The target is a type II toxin-antitoxin system PemK/MazF family toxin from Campylobacterota.

Target sequence: MDYHQWQVVFIHFGDYLEEFEEGKTYTKEDFPYGINVGREFSKPHMAIILSPNPLCRGDTILVAPITKYTPGDEERWDKIVLEKERESFLEKKSSIHLSAIRVVSKKRILRPIFPYIHKSTQREIKKRITSFFRIL

Starting binder sequence: KSISLEQLLYLMAEIFSDFKKKHKPENADGILFFDPKKGKPYLKIVYQDAKSGKLRKKFFRIV

Predicted complex (target, then binder):
């Protein structure tokens, strides 16, 4: 299966953070939000492939997870609200989590969902990430 | 510094690939991590150490 940028896939994120851990040596500063939404991705979710197309040929891909909408997501810098009217693959209103972008193995991909997110969504993702890093 | 989305994605992929080649973990995931106190992006790699089986974390500055 050939993957490409802006494709929607269904991914099993696994529960890798809880296995074999006996104690932590990390500080609170290395972990400001714990796994800043990491645990909520321990089961299957839709996600958007962000990897540029040349990188999609490797063993790993970069993805942004999609979860159900929570009130207030419109005001978060790290979330983009998705409406069913624009993204036809959705069953319900959802949000993209830009603070949870991950590099994952292709083995975790369960199936493709949709070939391309709407171009307006692509532009918003680019704008948010570019703006975010300019502040830093 | 500002970087483009494409530059960010290539840097994340490169850091992750180099980590896997050097450390050869049993399992690994990379997570874009932003510390609001420090205002800098990091790649957090959570991995299973191949020898001990323990879950470990490492942080790499992206920019």
């Amino acid at each position: 299966m050939d993957y490409h940028q802006w494709q929607v896939v269904f991914i099993h994120f696994g529960d890798y953070l809880e296995e074999f851990e006996e104690g932590k040596t990390y500080t609170k500063e290395d972990f400001p939000y714990g796994i800043n939404v990491g645990r909520e991705f321990s089961k299957p979710h839709m996600a958007i492939i962000l990897s540029p197309n040349p990188l999609c040929r490797g063993d790993t891909i970069l993805v942004a997870p999609i979860t159900k909408y929570t009130p207030g997501d419109e005001e978060r810098w790290d979330k983009i609200v998705l409406e069913k009217e624009r993204e036809s693959f959705l069953e319900k209103k959802s949000s993209i989590h830009l603070s949870a972008i991950r590099v994952v193995s292709k083995k975790r991909i369960l199936r493709p969902i949709f070939p391309y997110i709407h171009k307006s969504t692509q532009r918003e993702i680019k704008k948010r990430i570019t703006s975010f890093f300019r502040i830093l | 510094k500002s970087i483009s989305l494409e530059q960010l994605l290539y840097l994340m992929a490169e850091i992750f690939s180099d980590f896997k080649k050097k450390h050869k973990p049993e399992n690994a995931d990379g997570i874009l991590f932003f510390d609001p106190k420090k205002g800098k992006p990091y790649l957090k790699i959570v991995y299973q150490d191949a020898k001990s089986g323990k879950l470990r974390k490492k942080f790499f500055r992206i920019v």

All structures and effects on binding described here are a prediction model's plausible estimates, not measurements.

The first design combined D29K and K44S, and the predicted outcome for engagement of the target was a loss. In the parent, binder D29 formed a salt bridge with target R108, and binder K44 lay against target F31. The new design could not be placed reliably on the target. A lysine facing R108 may have turned attraction into repulsion, although the shortening at position 44 could also have contributed.

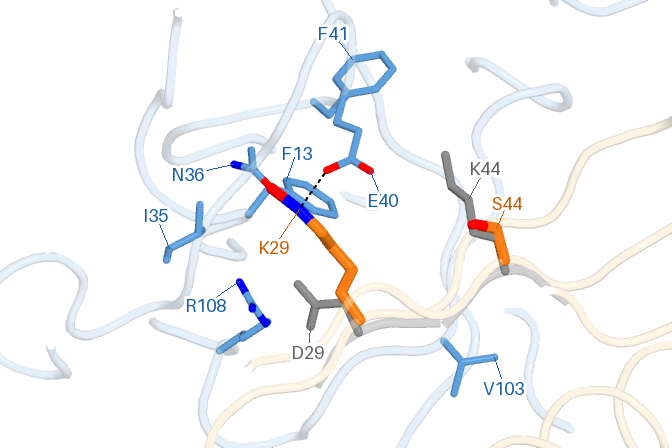
D29K and K44S near target R108, I35 and N36, with old side chains gray, new ones orange and target residues blue. Each close-up shows one of several predicted models, with close polar atoms joined by dashes; the text counts only contacts that most of the models share.

With Y10K and F34L, the binder was predicted to bind more loosely. Its Y10 had rested on target P52 and L55, and its F34 on target F132 and L136. Both substitutions removed an aromatic ring from a nonpolar contact, but no dependable binding mode emerged to show which mattered more.

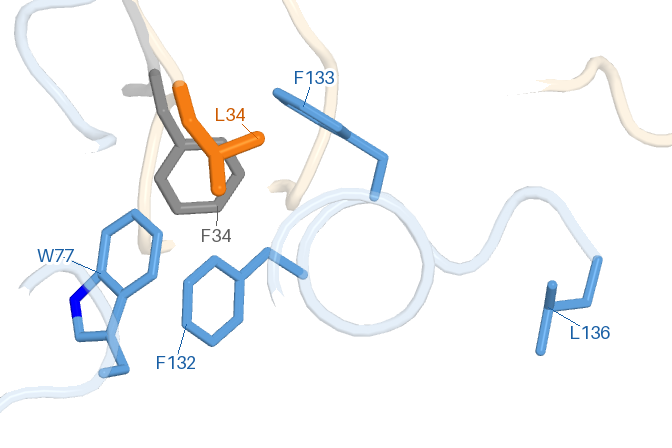
F34L beside target W77, F132, F133 and L136.

K1S and L9A together were expected to raise affinity. Binder position 1 went from having no steady contact to grazing target R134. In the first helix, L9 had reached target L50, P52 and L62, whereas alanine kept only P52. The binder shifted, however: its L5 left target K126 and gained W6 and L50, and its I3 met target F133. The smaller side chain may have let the helix settle more closely. This design became the parent.

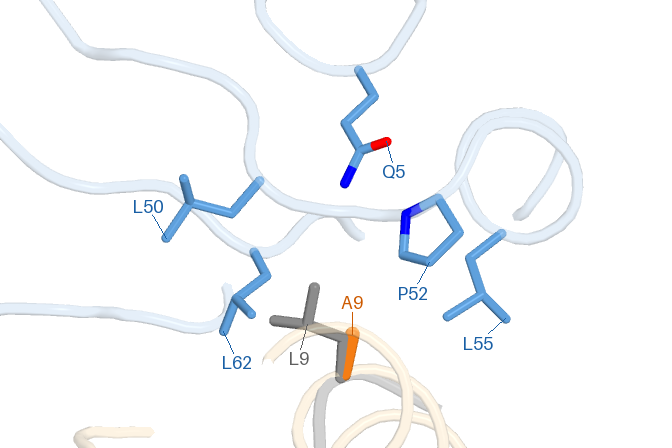
L9A among target L50, P52, L55 and L62.

The computed outcome of L5Q and G53T was a large loss. Binder L5 had occupied a hydrophobic patch formed by target W6, L50 and I129, while the backbone of binder G53 hydrogen-bonded to that of target Y26. The modelled complex was now too uncertain to interpret. Burying a polar amide in that patch could be costly, as could restricting a flexible glycine with a branched side chain.

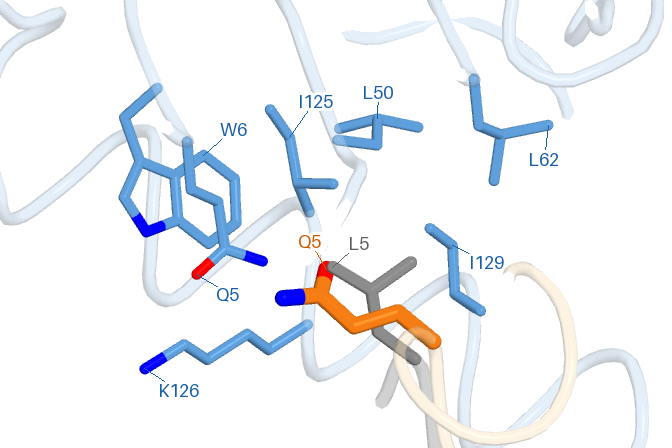
L5Q near target W6, L50 and I129.

The design carrying A13E alone was predicted to bind more tightly. Alanine had touched target L55; glutamate extended to target T60 and L62 and hydrogen-bonded to T60. Nearby, binder L8, A9 and M12 gained contacts with target I129, L62 and I101, respectively, although binder L32 lost target F133. Glutamate probably suited the site because its methylene groups could lie against nonpolar surface while its carboxylate found a polar partner. The parent now included E13.

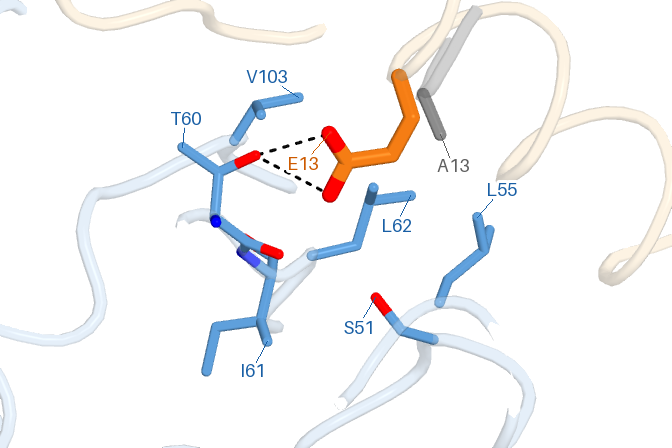
A13E beside target L55, T60 and L62.

E13A, Q48L and L55I in the binder were expected to lower affinity. The return to alanine removed the bond to target T60 and the neighboring contacts gained with glutamate. Binder Q48 had hydrogen-bonded to the backbone of target Y26, whereas leucine could only lie against Y26, T27 and K28. Isoleucine at binder position 55 kept target I35 and exchanged F20 for Y26 and F31. Undoing A13E plausibly explained at least part of the decline.

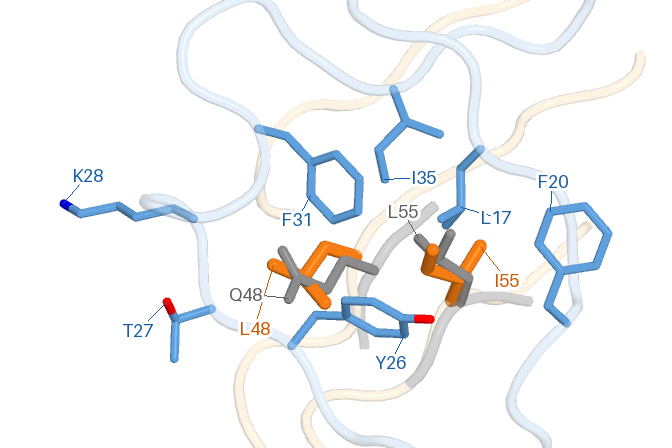
L55I and Q48L near target F20, Y26, F31 and I35.

For S2A, M12L and I31V, the predicted outcome was a loss. Binder position 2 still touched target R134, and V31 added target V37 to the existing contact with R102. The clearest change was at binder position 12, where methionine had spanned target L62, I101 and V103 but leucine reached only L62. A long, flexible side chain may fit this surface better, though the substitutions were not tested separately.

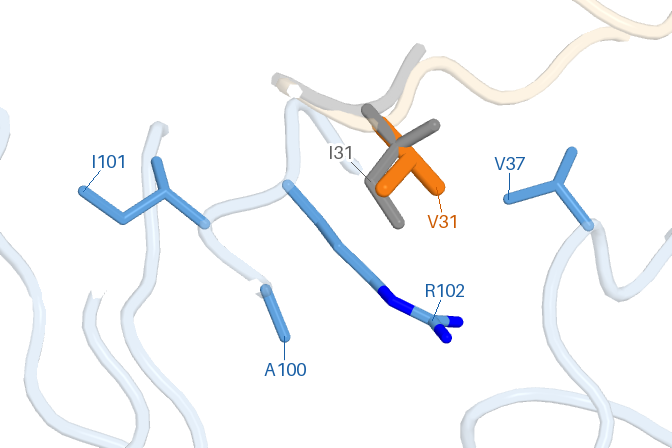
I31V near target V37, A100 and R102.

Binding was modelled as looser with K20L and F34L. Binder position 20 only brushed target T60, whether lysine or leucine. At position 34, leucine retained target W77, F132 and F133 but lost L136, and binder A9 and E13 both lost target L62. F34L had now appeared in two designs predicted to be weaker, but never alone.

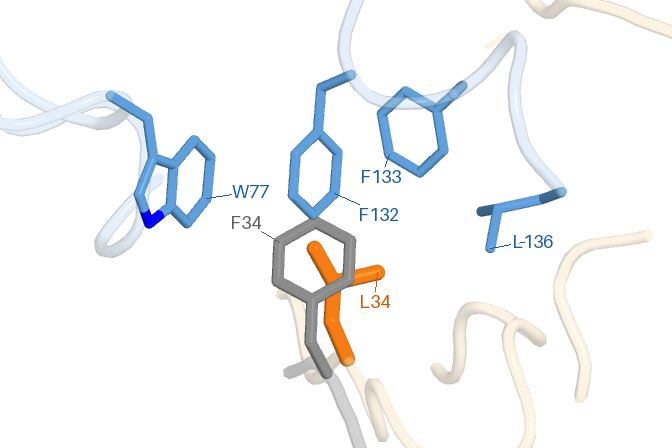
F34L among target W77, F132, F133 and L136.

S2I, L5F and I31Q were expected to lower affinity sharply. Binder position 2 lost target R134. F5 kept the leucine's partners and added target K126, while Q31 touched target E40 and A100 as well as R102. Meanwhile binder L8, A9 and M12 each lost a hydrophobic contact. The bulkier ring may have propped the helix away from the target, sacrificing the fit of its neighbors.

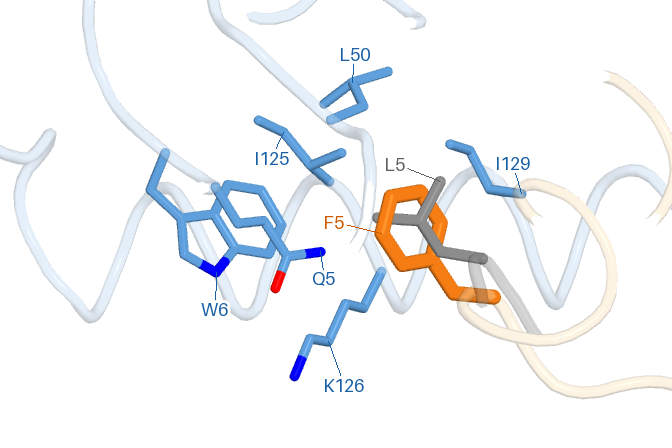
L5F near target W6, L50, K126 and I129.

The predicted outcome of D29I, I31E and F34I was an improvement. Binder D29 had touched target V37 and formed salt bridges with R102 and R108. Isoleucine gave up those bridges but spread across target I35, N36, V37, V104 and R108. Binder E31 supplied a new bridge to R102 and also met target V37 and A100, and the backbone of binder A28 bonded to target R108. I34 kept only target F132 from the phenylalanine's cluster. The strand seemed to benefit from moving its negative charge and covering more nonpolar surface, although no single substitution could be credited. All three passed into the new parent.

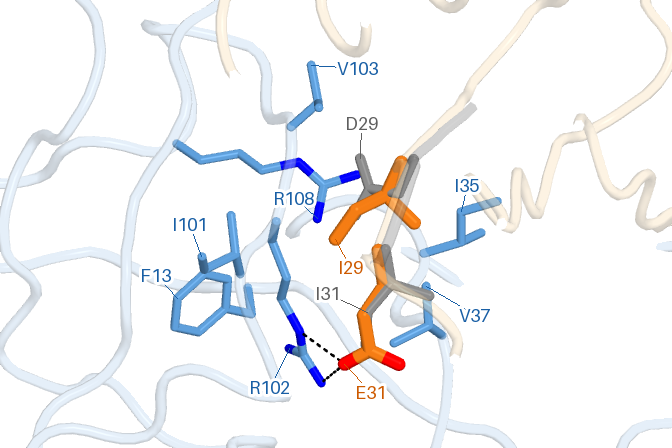
D29I and I31E near target I35, V37, R102 and R108.

With S2Y, G30L and Y47F, the binder was predicted to bind far more loosely. Y2 added target T130 to its contact with R134, and binder position 47 remained at the fringe of target I35. L30 preserved the backbone hydrogen bond to target V103 and pressed a side chain against it. However, binder A28 lost its bond to target R108, and binder I29 lost target I35. A side chain at position 30 may have crowded the paired strands.

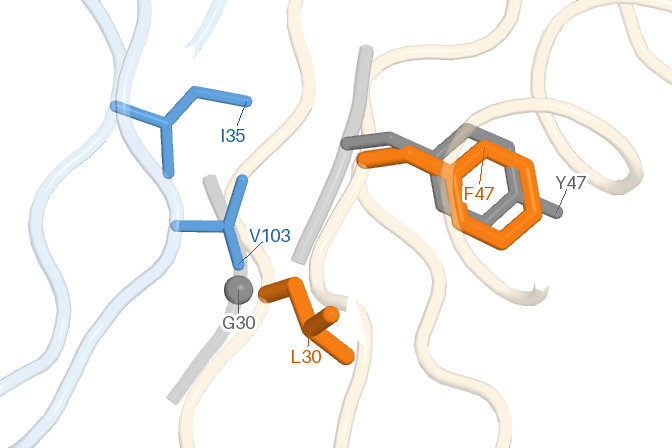
G30L and Y47F with target V103 and I35.

S4T, P41A and V46T were expected to leave affinity about intact, and the parent was retained. Binder position 4 stayed peripheral, and position 41 kept target F133 while losing L136. T46 met target I35 and V37 just as valine had, presumably because the two side chains have nearly the same shape.

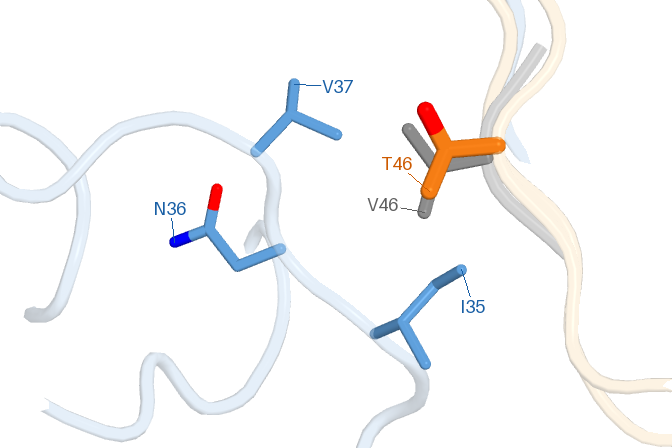
V46T beside target I35, N36 and V37.

The computed outcome of S4T, N27S and G39K was essentially no change. Binder S27 kept the contact with target I35 and added a hydrogen bond to its backbone, while binder positions 4 and 39 only skimmed the target. The added bond brought no evident net benefit, and these substitutions were not kept.

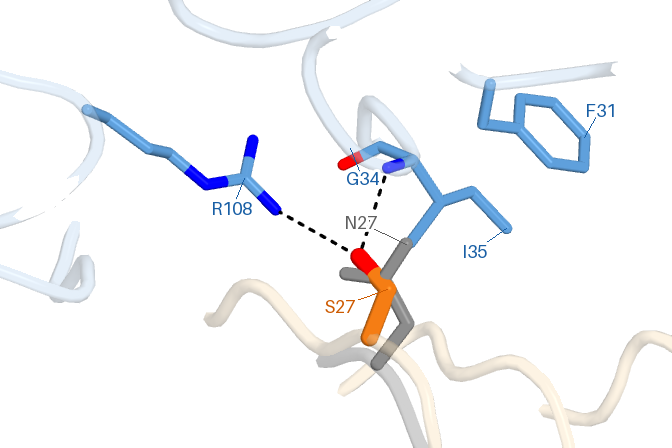
N27S near target F31, G34 and I35.

The design with L32T and G53D was predicted to bind more loosely. Both binder positions kept their backbone hydrogen bonds, to target I101 and Y26 respectively. T32 also bonded to the backbones of target S99 and I101, but binder M12 lost target V103. The new polar bonds may not have repaid the loss of leucine's hydrophobic bulk, or glycine may have been preferable at 53; the contacts did not settle the matter.

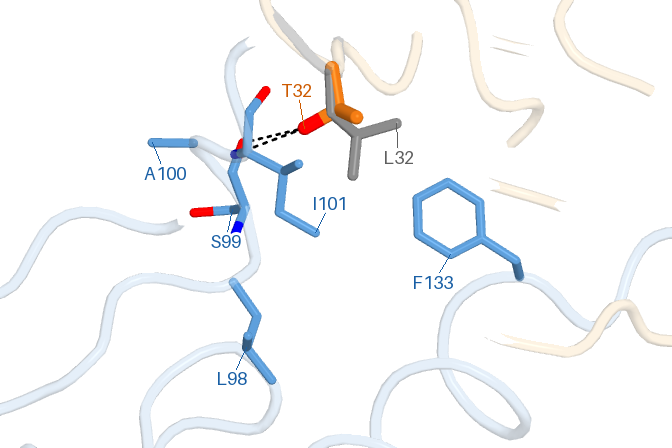
L32T near target S99, I101 and F133.

G39K alone was expected to leave affinity much as it was. Glycine and lysine each made only glancing contact with target L136, so this binder position probably lay too far out to matter. Binder E13 rested less closely on target T60 and L62, without apparent cost. The parent again stood.

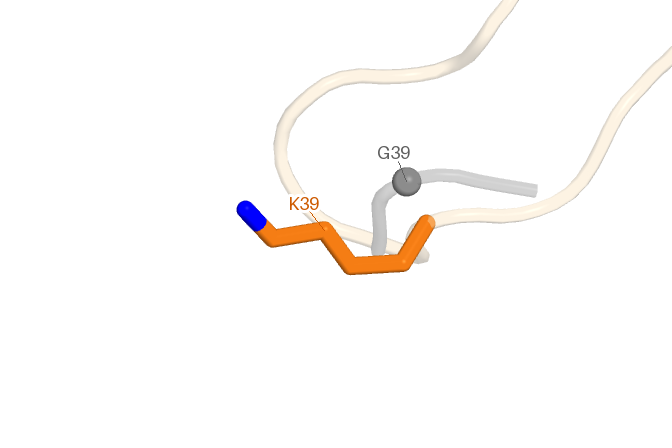
G39K, with no target residue close enough to be drawn.

For L43Y and R56K, the predicted outcome was a large loss. Binder L43 had scarcely reached target V103, whereas tyrosine lay directly against it. Position 56 remained marginal, near target E22 and now F20. Binder A28 lost its bond to target R108, and binder I29 lost target N36. The larger ring may have disturbed the adjacent strand, though these modest changes did not fully explain so large a drop.

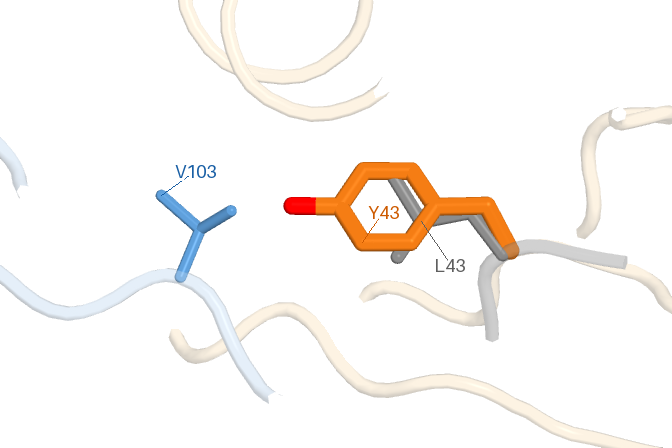
L43Y beside target V103.

Binding was modelled as far looser with G30W and Q48N. Binder N48 preserved the hydrogen bond to the backbone of target Y26, but W30 lost the backbone pairing with target V103 and made no steady contact. Binder Y10 and N27 also lost target P52 and I35, respectively. Together with the G30L design, this suggested that position 30 had little room for a side chain.

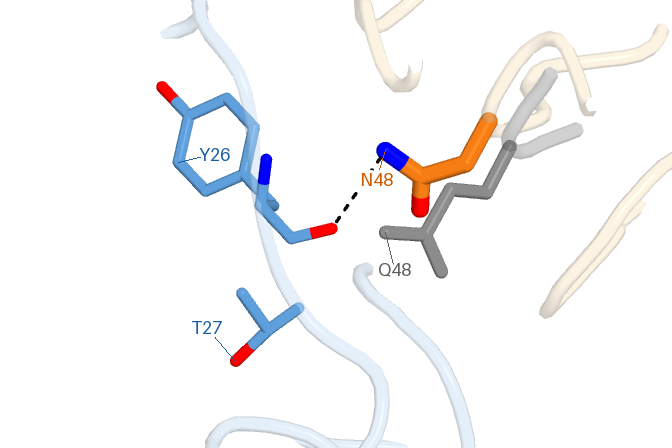
Q48N near target Y26 and T27.

A9L, which restored the original residue, was expected to lower affinity. Leucine again reached target L50 and L62 in addition to P52, but binder L5 lost target W6 and L50, and binder M12 lost target V103. This isolated substitution supported the earlier inference that a small residue at 9 let its neighbors fit better.

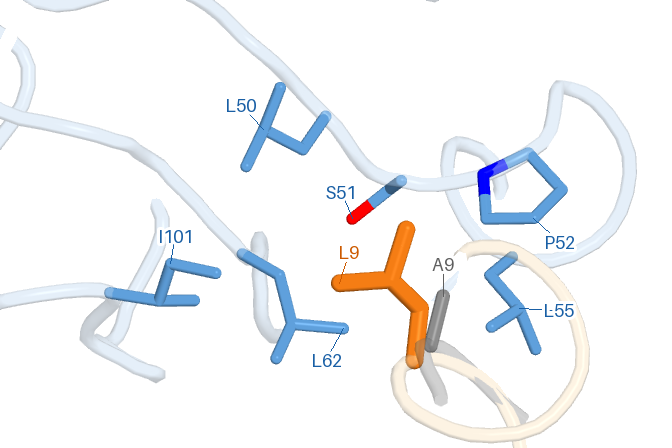
A9L among target L50, P52 and L62.

The best design overall was therefore the parent carrying K1S, L9A, A13E, D29I, I31E and F34I. It was predicted to bind far better than the starting binder, with a confidently modelled interface.

Final binder sequence: SSISLEQLAYLMEEIFSDFKKKHKPENAIGELFIDPKKGKPYLKIVYQDAKSGKLRKKFFRIV

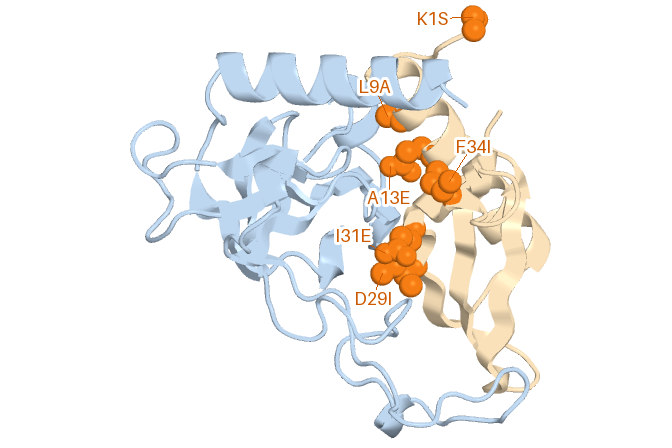
The final complex, with the target pale blue, the binder pale orange and side chains that differ from the start shown as orange spheres.

For this target, the predictions favor a helix that sits closely on the hydrophobic surface around target W6, L50, P52, L62 and I129. The best-supported choices are a small alanine at binder position 9 and a glutamate at 13 that bonds to target T60. Leucine at 5 and methionine at 12 also appear well suited.

Alongside the helix, the predictions favor a strand whose G30 and L32 pair with the backbone of target V103 and I101. A hydrophobic residue at binder position 29 covers target I35 and V37, and an acidic one at 31 meets target R102. In the modelled complex, binder Q48, G53 and L55 extend the interface by bonding to the target backbone from G23 to Y26, while binder positions 4 and 39 tolerate change.

The predictions argue against leucine at binder position 9 and, on the less certain evidence of combined substitutions, against bulk at 30 or 43, a polar or aromatic residue at 5, and a positive charge at 29. Throughout, they favor side chains that preserve the fit of their neighbors over those that merely add contacts of their own.